Q: The target is an HTH AsnC-type domain-containing protein: MDKFDWQIIQALQRNGRLTNQEIGDTIGLSASQCSRRRQVLEQKGIILGYTARILPQALGIQVMAMVHVNLSTHGAVSKQAFQDLIECEDQIQEAFSLSGDADYMLKVVAENLEQLSHFVTERLLACDFIGHIKSYIVLKNFKQTNQIMIKPKFS
The starting nanobody is: QVQLVESGGGLVQTGDSLRLSCAASGRTYIITAMGWFRQAPGKERELVAAINFSSGKTYYADFAKGRFTISRDNAKNMLYLRMSSLKPEDTAVYYCAAARKSIYDYGPEDFDYWGQGTQVTVSS

A model of the two together, with the target as the first chain:
């Protein structure tokens, strides 16, 4: 990855709807040069995709929680079962393995507290491979960004 | 790999009640919804009722509202359909179905796993 590839990535992170001409005018490349570099970045998996950002409340999502999970056992079967569960549940927006007291952290969304409670008690805790759950209700979202603007080193 | 096995079908009289059961086995933790479908001879398979496992919400076809109740025993991996006030037009093969993905419309195309079906026949 070179300086021009980084500049393309920067521009697209700010506005994914930019045309190749608009990017090229900003960074000093032709539209065709931008198109080719963009395709290479996509093929290499550096650009993972393009999505719209949606206001959750517009879709009736009023609650977000950080849910800490400890598995009841730590064998390969339990880990695979948990991975399969998180893959199939749309209410789980993000899932992370942690180095601290909890094995995993899940970002869960729900319409309301009743739905969140149901999800935790009747969906997650119903799984025998889940031993312990702590839920932290998000009171206010101060910052949420997927942008990575830290400049890389060029070799 | 999910297997579904229905039971509880049979011959009953108009006005009777019947409870269908569906046992789920295999990798049941990947299931996000289950439902009951029915198919009468010469007709398309149609939804009877469904339950979303994540939300607990139930969905009923118009003909089932007020007469049929879907329920679930999560500990036993069992799905039930209690049918009351049965009519001859309820005669059909009833299928248990399960979905991996979150589903929106509850059509047959949204369900990934199917049982073999159980016959329900309602006589006059």
């Amino acid at each position: 990855m070179d300086k021009f590839d980084w500049q393309i990535i920067q521009a697209l992170q700010r506005n994914g709807r930019l045309t190749n001409q608009e990017i090229g005018d900003t960074i000093g490349l032709s539209a065709s040069q931008c198109s080719r570099r963009r395709q290479v970045l996509e093929q290499k998996g550096i650009i993972l995709g393009y999505t719209a950002r949606i206001l959750p409340q517009a879709l009736g999502i009023q609650v977000m929680a950080m849910v800490h999970v400890n598995l009841s056992t730590h064998g390969a079967v339990s880990k695979q079962a948990f991975q399969d569960l998180i893959e199939c549940e749309d209410q789980i927006q993000e899932a992370f393995s942690l180095s601290g007291d909890a094995d995993y952290m899940l970002k869960v969304v729900a319409e309301n507290l009743e739905q969140l409670s149901h999800f935790v008690t009747e969906r997650l805790l119903a799984c025998d491979f889940i031993g312990h759950i702590k839920s932290y209700i998000v009171l206010k979202n101060f910052k949420q960004t997927n942008q990575i603007m830290i400049k890389p080193k060029f070799s | 790999q999910v297997q579904l096995v229905e039971s509880g079908g049979g011959l009953v009289q108009t006005g009777d009640s019947l409870r269908l059961s569906c046992a789920a086995s295999g990798r049941t933790y990947i299931i996000t919804a289950m439902g009951w479908f029915r198919q009468a001879p010469g007709k398309e398979r149609e939804l009877v009722a469904a339950i979303n496992f994540s939300s607990g919400k139930t969905y009923y076809a118009d003909f089932a509202k007020g007469r049929f109740t879907i329920s679930r025993d999560n500990a036993k991996n069992m799905l039930y359909l209690r049918m009351s006030s049965l009519k001859p037009e309820d005669t059909a093969v009833y299928y248990c179905a399960a979905a991996r993905k979150s589903i929106y419309d509850y059509g047959p195309e949204d369900f990934d796993y199917w049982g073999q079906g159980t016959q329900v026949t309602v006589s006059s």
How do they fit together?

A: All structures and binding effects here are computed estimates, untested by experiment. Numbering runs sequentially along each chain. In the binder's CDR1, Arg27 forms a salt bridge with target Asp84, Tyr29 rests against Ala81, Asp84 and Phe129, and Thr32 meets Cys88. The backbones of Tyr29 and Ile31 hydrogen-bond to target Arg123. In CDR2, Ser54 bonds to target Glu89 and Lys57 pairs with Glu111, while Ser102 in CDR3 bonds to target Asp90. This design is the first baseline.

Q: What do Ser55Lys in CDR2 and Arg100Lys in CDR3 do?

A: The pair is predicted to be neutral, so the baseline stays. Ser55 lies against target Gln115, whereas lysine only brushes it and nearby residues. Either side chain at 100 just grazes target Cys88.

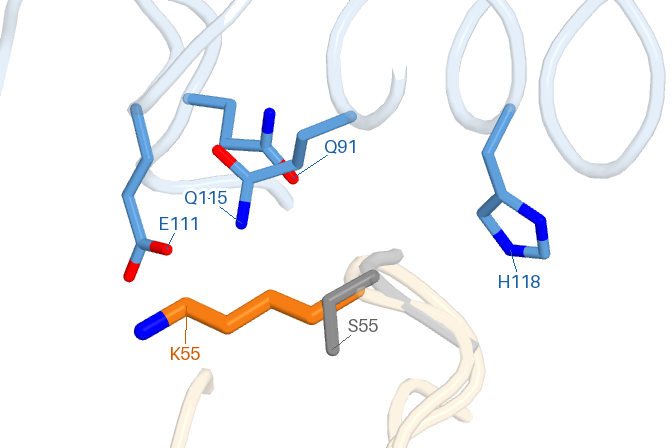
Ser55Lys near target Gln91, Glu111, Gln115 and His118, with the old side chain gray, the new one orange and target residues blue. Here and below, any dashes link polar atoms that lie close in one sampled model; a bond that most other predictions lack is treated as absent in the text.

Q: And Gly56Ser in CDR2 with Ser102Lys in CDR3?

A: That is a predicted loss, with no reliable binding pose. In the baseline, Gly56's backbone bonds to target His118 and Ser102 bonds to Asp90. Larger side chains may disturb either contact.

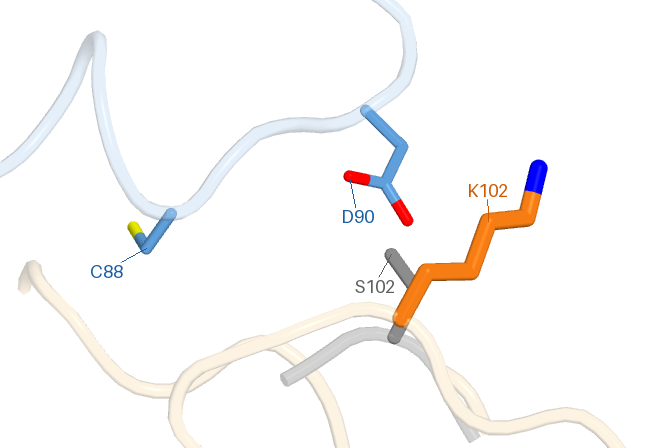
Ser102Lys beside target Cys88 and Asp90.

Q: How about Tyr29Phe in CDR1 with Gly107Leu in CDR3?

A: This is predicted to be beneficial and becomes the baseline. Phe29 keeps the contacts with target Ala81, Phe129 and Arg123 but leaves Asp84. A ring without a hydroxyl may suit this largely nonpolar patch. Position 107 has no lasting target contact, though its edit could contribute indirectly.

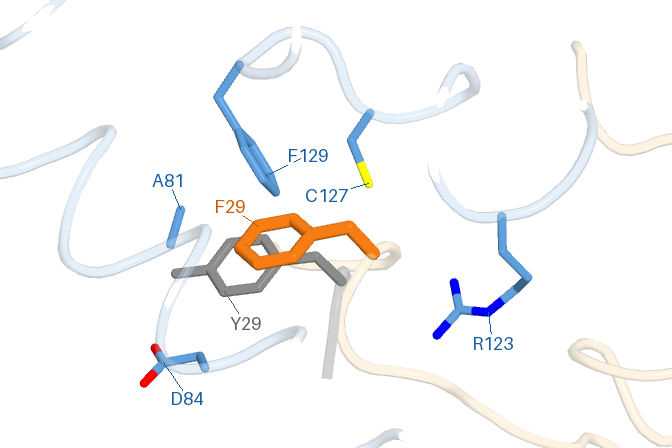
Tyr29Phe among target Ala81, Asp84, Arg123 and Phe129.

Q: What comes of Arg27Ala, Phe29Leu and Ser102Trp?

A: A large predicted loss, without a dependable pose. Alanine cannot form the salt bridge to target Asp84, leucine removes the ring beside Phe129, and tryptophan puts bulk where serine bonds to the backbone of Cys88. Any of these could be responsible.

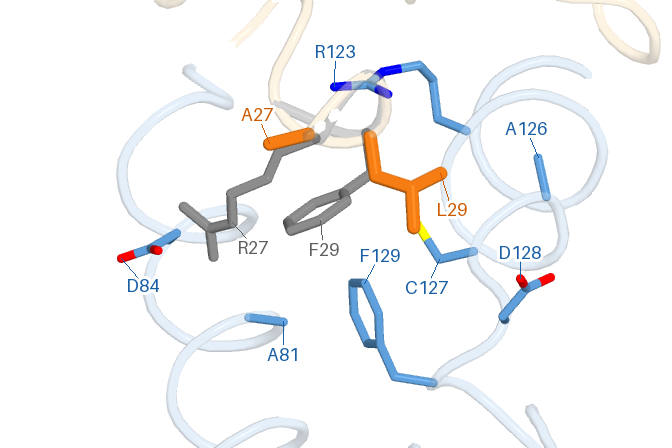
Phe29Leu and Arg27Ala overlaid on the earlier pose, near target Ala81, Asp84 and Phe129.

Q: What about Ser55Arg and Gly56Asn, neighbors in CDR2?

A: They give a predicted gain and are carried forward. Arg55 lies against target Gln115, as serine does, while Asn56 trades glycine's backbone bond to His118 for packing against it. The longer polar side chains may cover this polar surface better.

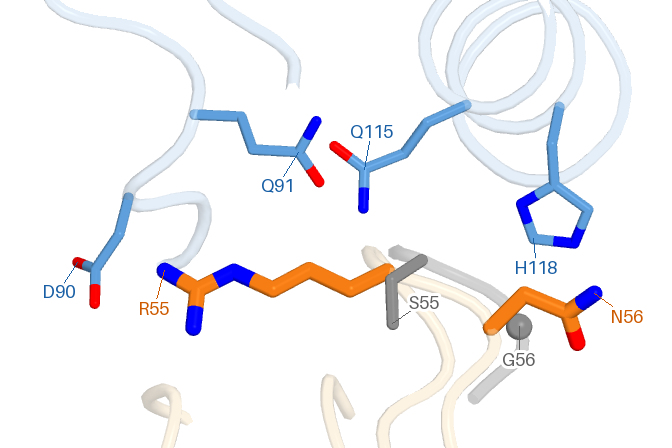
Ser55Arg and Gly56Asn with target Asp90, Gln91, Gln115 and His118.

Q: Suppose Ile31Tyr in CDR1 comes with Arg55Ser?

A: The combination is predicted to be strongly deleterious, and no convincing pose emerges. Serine at 55 is compatible with the starting pose, which casts suspicion on tyrosine crowding the backbone bond from 31 to target Arg123. Neither edit is isolated, however.

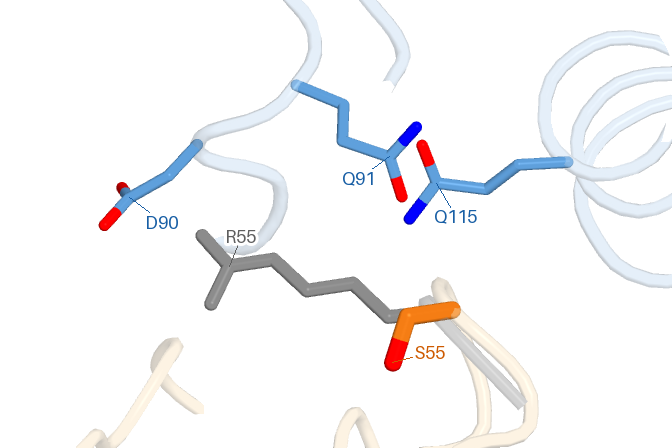
Arg55Ser near target Asp90, Gln91 and Gln115.

Q: How do Asn52Asp and Phe53Leu in CDR2 fare with Lys101Arg in CDR3?

A: They are predicted to be beneficial and join the baseline. Phe53 only skims target His118 and Arg123 at this stage, whereas Leu53 makes a backbone hydrogen bond to His118, and binder Arg55 gains contact with Gln91. The smaller side chain may let the loop settle. Asp52 makes no steady contact, and Arg101 merely grazes target Cys88.

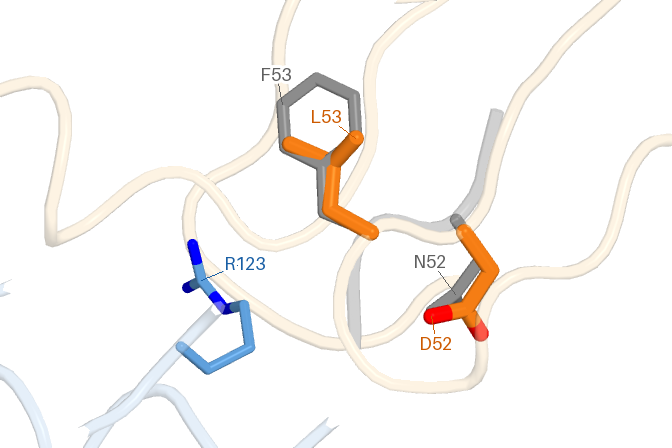
Phe53Leu and Asn52Asp with target Arg123.

Q: What happens with Thr32Asp in CDR1 and Tyr104Val in CDR3?

A: The result is a large predicted loss, with the pose unresolved. Aspartate would put negative charge against target Cys88, close to the acidic Glu89 and Asp90. Valine also cannot replace Tyr104's hydrogen bond to Asp90.

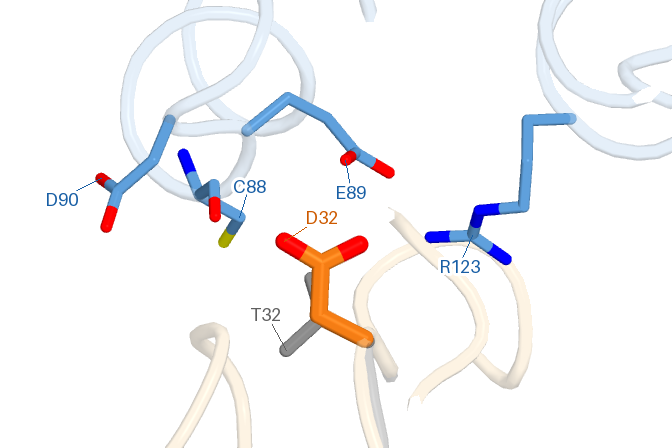
Thr32Asp superimposed on the earlier pose, by target Cys88, Glu89, Asp90 and Arg123.

Q: And Thr32Val, Ala33Thr and Met34Glu in CDR1, plus Arg100Lys?

A: Together they bring a predicted gain, and all enter the baseline. Valine matches threonine's size but is nonpolar, plausibly suiting its contact with target Cys88. Binder Leu53 and Ser54 now pack against Arg123, although Arg55 and Ser102 lose packing elsewhere. Positions 33 and 34 have no steady target contact and 100 hardly any, so the credit cannot be assigned.

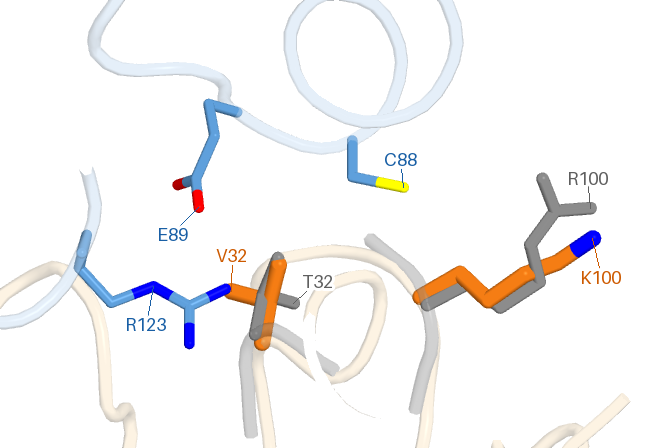
Thr32Val and Arg100Lys with target Cys88, Glu89 and Arg123.

Q: What is the effect of Ile31Lys with Leu53Asp?

A: It is predicted to be strongly deleterious. Asp53 adds a salt bridge to target Arg123, but position 31 loses its backbone bond to that residue, and binder Ile30 leaves Cys88. Framework Arg72 also comes close to Arg123. Like-charge repulsion and the lost bond may outweigh the new pairing.

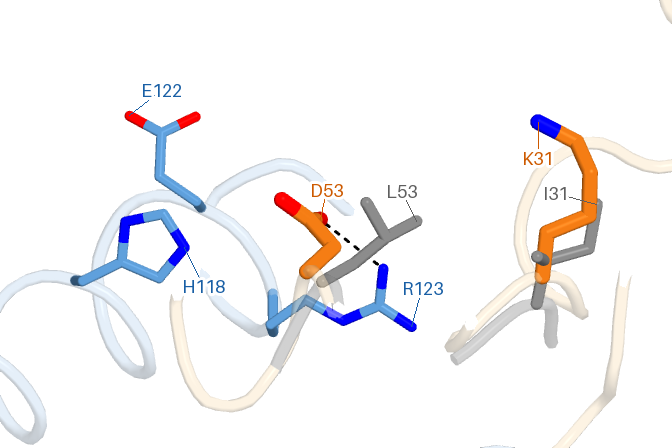
Leu53Asp and Ile31Lys around target His118, Glu122 and Arg123.

Q: How about Thr33Ile, Arg55Asn, Asn56Gly and Lys100Arg?

A: A large loss is predicted, and no pose is trustworthy. The edits replace Arg55, whose backbone bonds to target Gln115, and remove the side chain resting on His118. That may loosen CDR2, though the other edits could matter too.

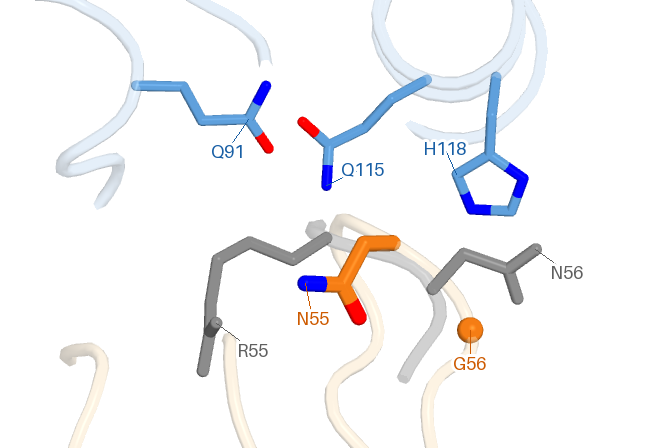
Arg55Asn and Asn56Gly near target Gln91, Gln115 and His118.

Q: What do Phe29Gln, Ser54Gly, Lys100Arg and Arg101Trp do?

A: They are predicted to be highly deleterious, leaving the pose uncertain. Glutamine puts a polar group where a ring meets target Ala81 and Phe129. Glycine removes the hydroxyl of Ser54, a residue bonded to both Glu89 and Arg123. Two anchors may fail at once.

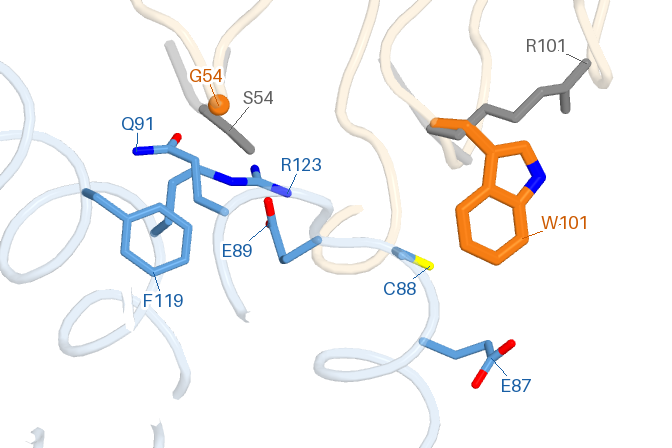
Ser54Gly and Arg101Trp laid over the earlier pose, near target Cys88, Glu89, Phe119 and Arg123.

Q: And Phe29Tyr, Arg55Tyr and Asn56Gly?

A: This trial gives a large predicted loss. Tyr29 still meets target Ala81 and Phe129 but lacks the backbone bond to Arg123, and binder Ser54 loses its hold on Arg123 too. Tyr55 packs against Gln91 and Gln115, while Gly56 scarcely reaches His118. The weakened grip on Arg123 is a plausible cause.

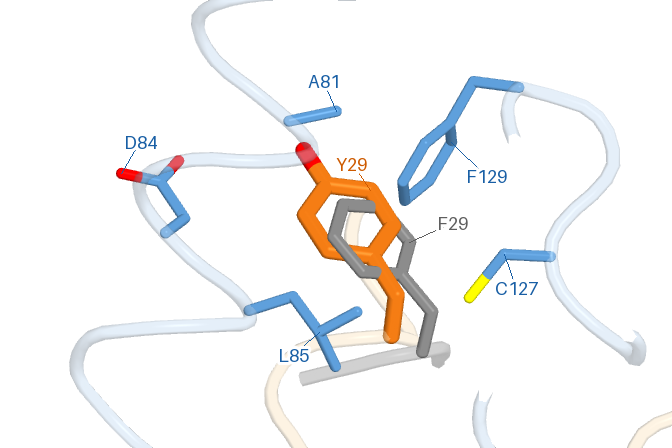
Phe29Tyr beside target Ala81, Asp84, Leu85 and Phe129.

Q: What if Phe29Tyr comes with Leu53Phe, Ser54Arg and Lys100Arg?

A: The set is predicted to be strongly deleterious and yields no reliable pose. Three edits restore residues found in the starting design, making Ser54Arg the natural suspect, though not a proven one. It would put a long, positive side chain against target Arg123.

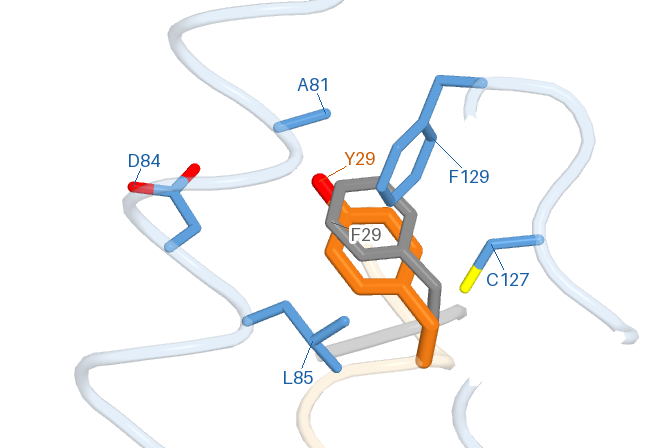
Phe29Tyr with target Ala81, Leu85, Cys127 and Phe129.

Q: What follows from Phe29Ser and Ser102Tyr?

A: A large predicted loss, with no settled pose. Serine is probably too small and polar to cover target Ala81 and Phe129. Ser102 now only brushes Asp90, but a tyrosine there may not fit.

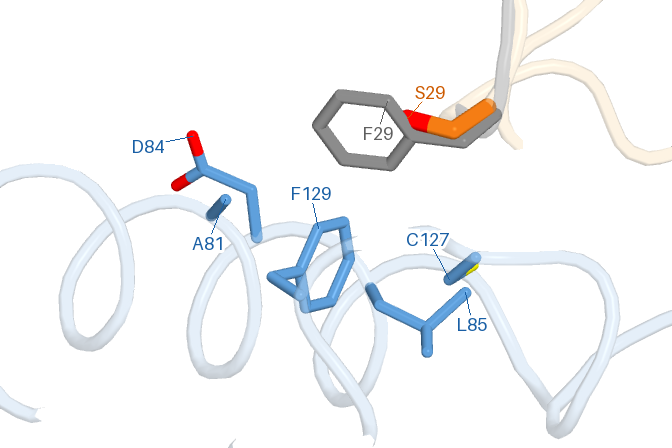
Phe29Ser placed on the earlier pose, near target Ala81, Leu85 and Phe129.

Q: How do Ile31Gln and Val32Tyr fare?

A: They are predicted to be severely deleterious, and the pose is again unresolved. Tyrosine may be too bulky for valine's place against target Cys88, while glutamine could unsettle the backbone that bonds to Arg123.

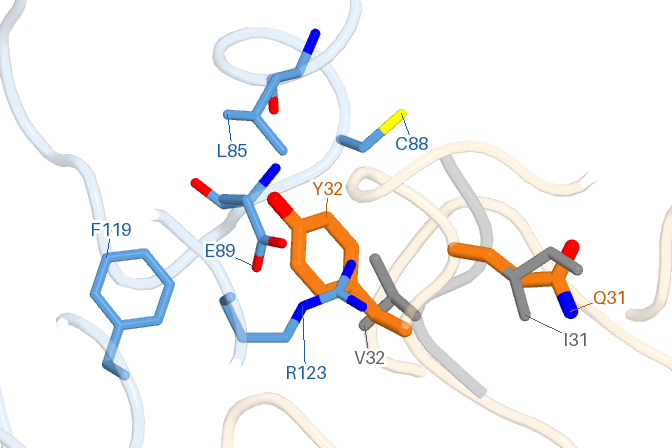
Val32Tyr and Ile31Gln overlaid on the earlier pose, among target Leu85, Cys88, Phe119 and Arg123.

Q: What about Ser54Gly with Arg101Thr?

A: That is a predicted loss. Gly54 gives up the hydrogen bonds to target Glu89 and Arg123 and the packing on Phe119. Binder Arg55 gains a salt bridge to Asp90, apparently without making up the difference. Position 101 only grazes Cys88 either way, so losing the serine is the likelier cause.

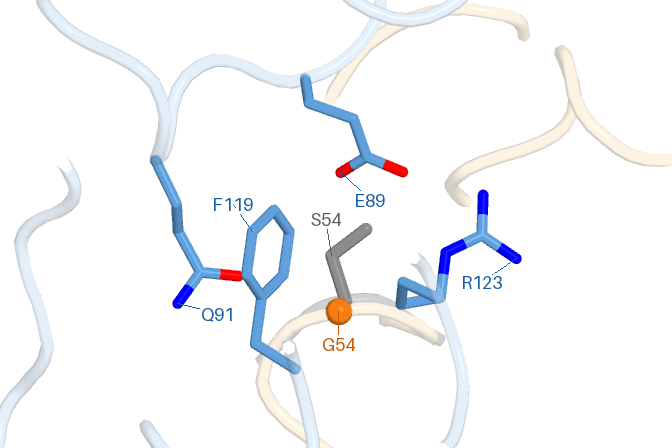
Ser54Gly beside target Glu89, Gln91, Phe119 and Arg123.

Q: And Arg27Lys, Leu53Pro and Arg55Met?

A: A large loss is predicted, with no credible pose. Lysine keeps the charge facing target Asp84 but has less reach, and methionine brings a nonpolar chain beside Gln115. Proline restricts the backbone and lacks an amide hydrogen, so it could disrupt the bond to His118.

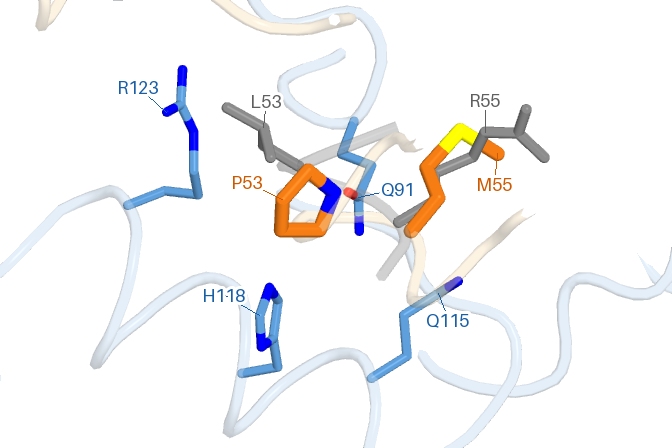
Arg55Met and Leu53Pro superimposed on the earlier pose, near target Gln91, Gln115, His118 and Arg123.

Q: Which design comes out best overall?

A: The baseline formed by Thr32Val and its companion edits, a large predicted gain over the start with a confidently modeled interface. It carries Tyr29Phe, Thr32Val, Ala33Thr, Met34Glu, Asn52Asp, Phe53Leu, Ser55Arg, Gly56Asn, Arg100Lys, Lys101Arg and Gly107Leu.
Its sequence is: QVQLVESGGGLVQTGDSLRLSCAASGRTFIIVTEGWFRQAPGKERELVAAIDLSRNKTYYADFAKGRFTISRDNAKNMLYLRMSSLKPEDTAVYYCAAAKRSIYDYLPEDFDYWGQGTQVTVSS

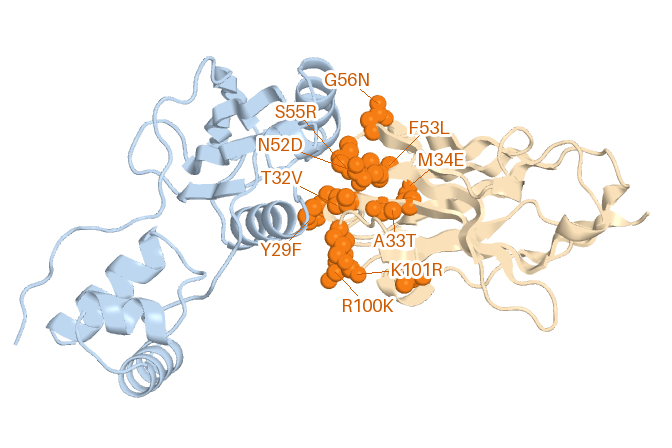
The final complex, with the target pale blue, the binder pale orange and side chains that differ from the start as orange spheres.

Q: What does this target want from a binder?

A: The predictions favor an interface carried by CDR1 and CDR2 around target Arg123, which is held by the backbones of binder Phe29 and Ile31 and by Leu53 and Ser54. They favor a nonpolar ring at 29 against Ala81 and Phe129, compact nonpolar residues at 30 and 32 against Cys88, and a small hydrogen-bonding residue at 54 between Glu89 and Arg123. Leu53 and Asn56 meet target His118, and Arg55 meets Gln115. Binder Arg27 and Lys57 supply positive charge for Asp84 and Glu111, and framework Asn74 bonds to Glu122.

Because the edits come in groups, the warnings are inferences. The predictions disfavor replacing Ile31 or Ser54, small or polar residues at 29, bulk or negative charge at 32, large side chains at 102, and new positive charge beside target Arg123. An added salt bridge does not appear to repay the loss of the hydrogen bonds to that arginine.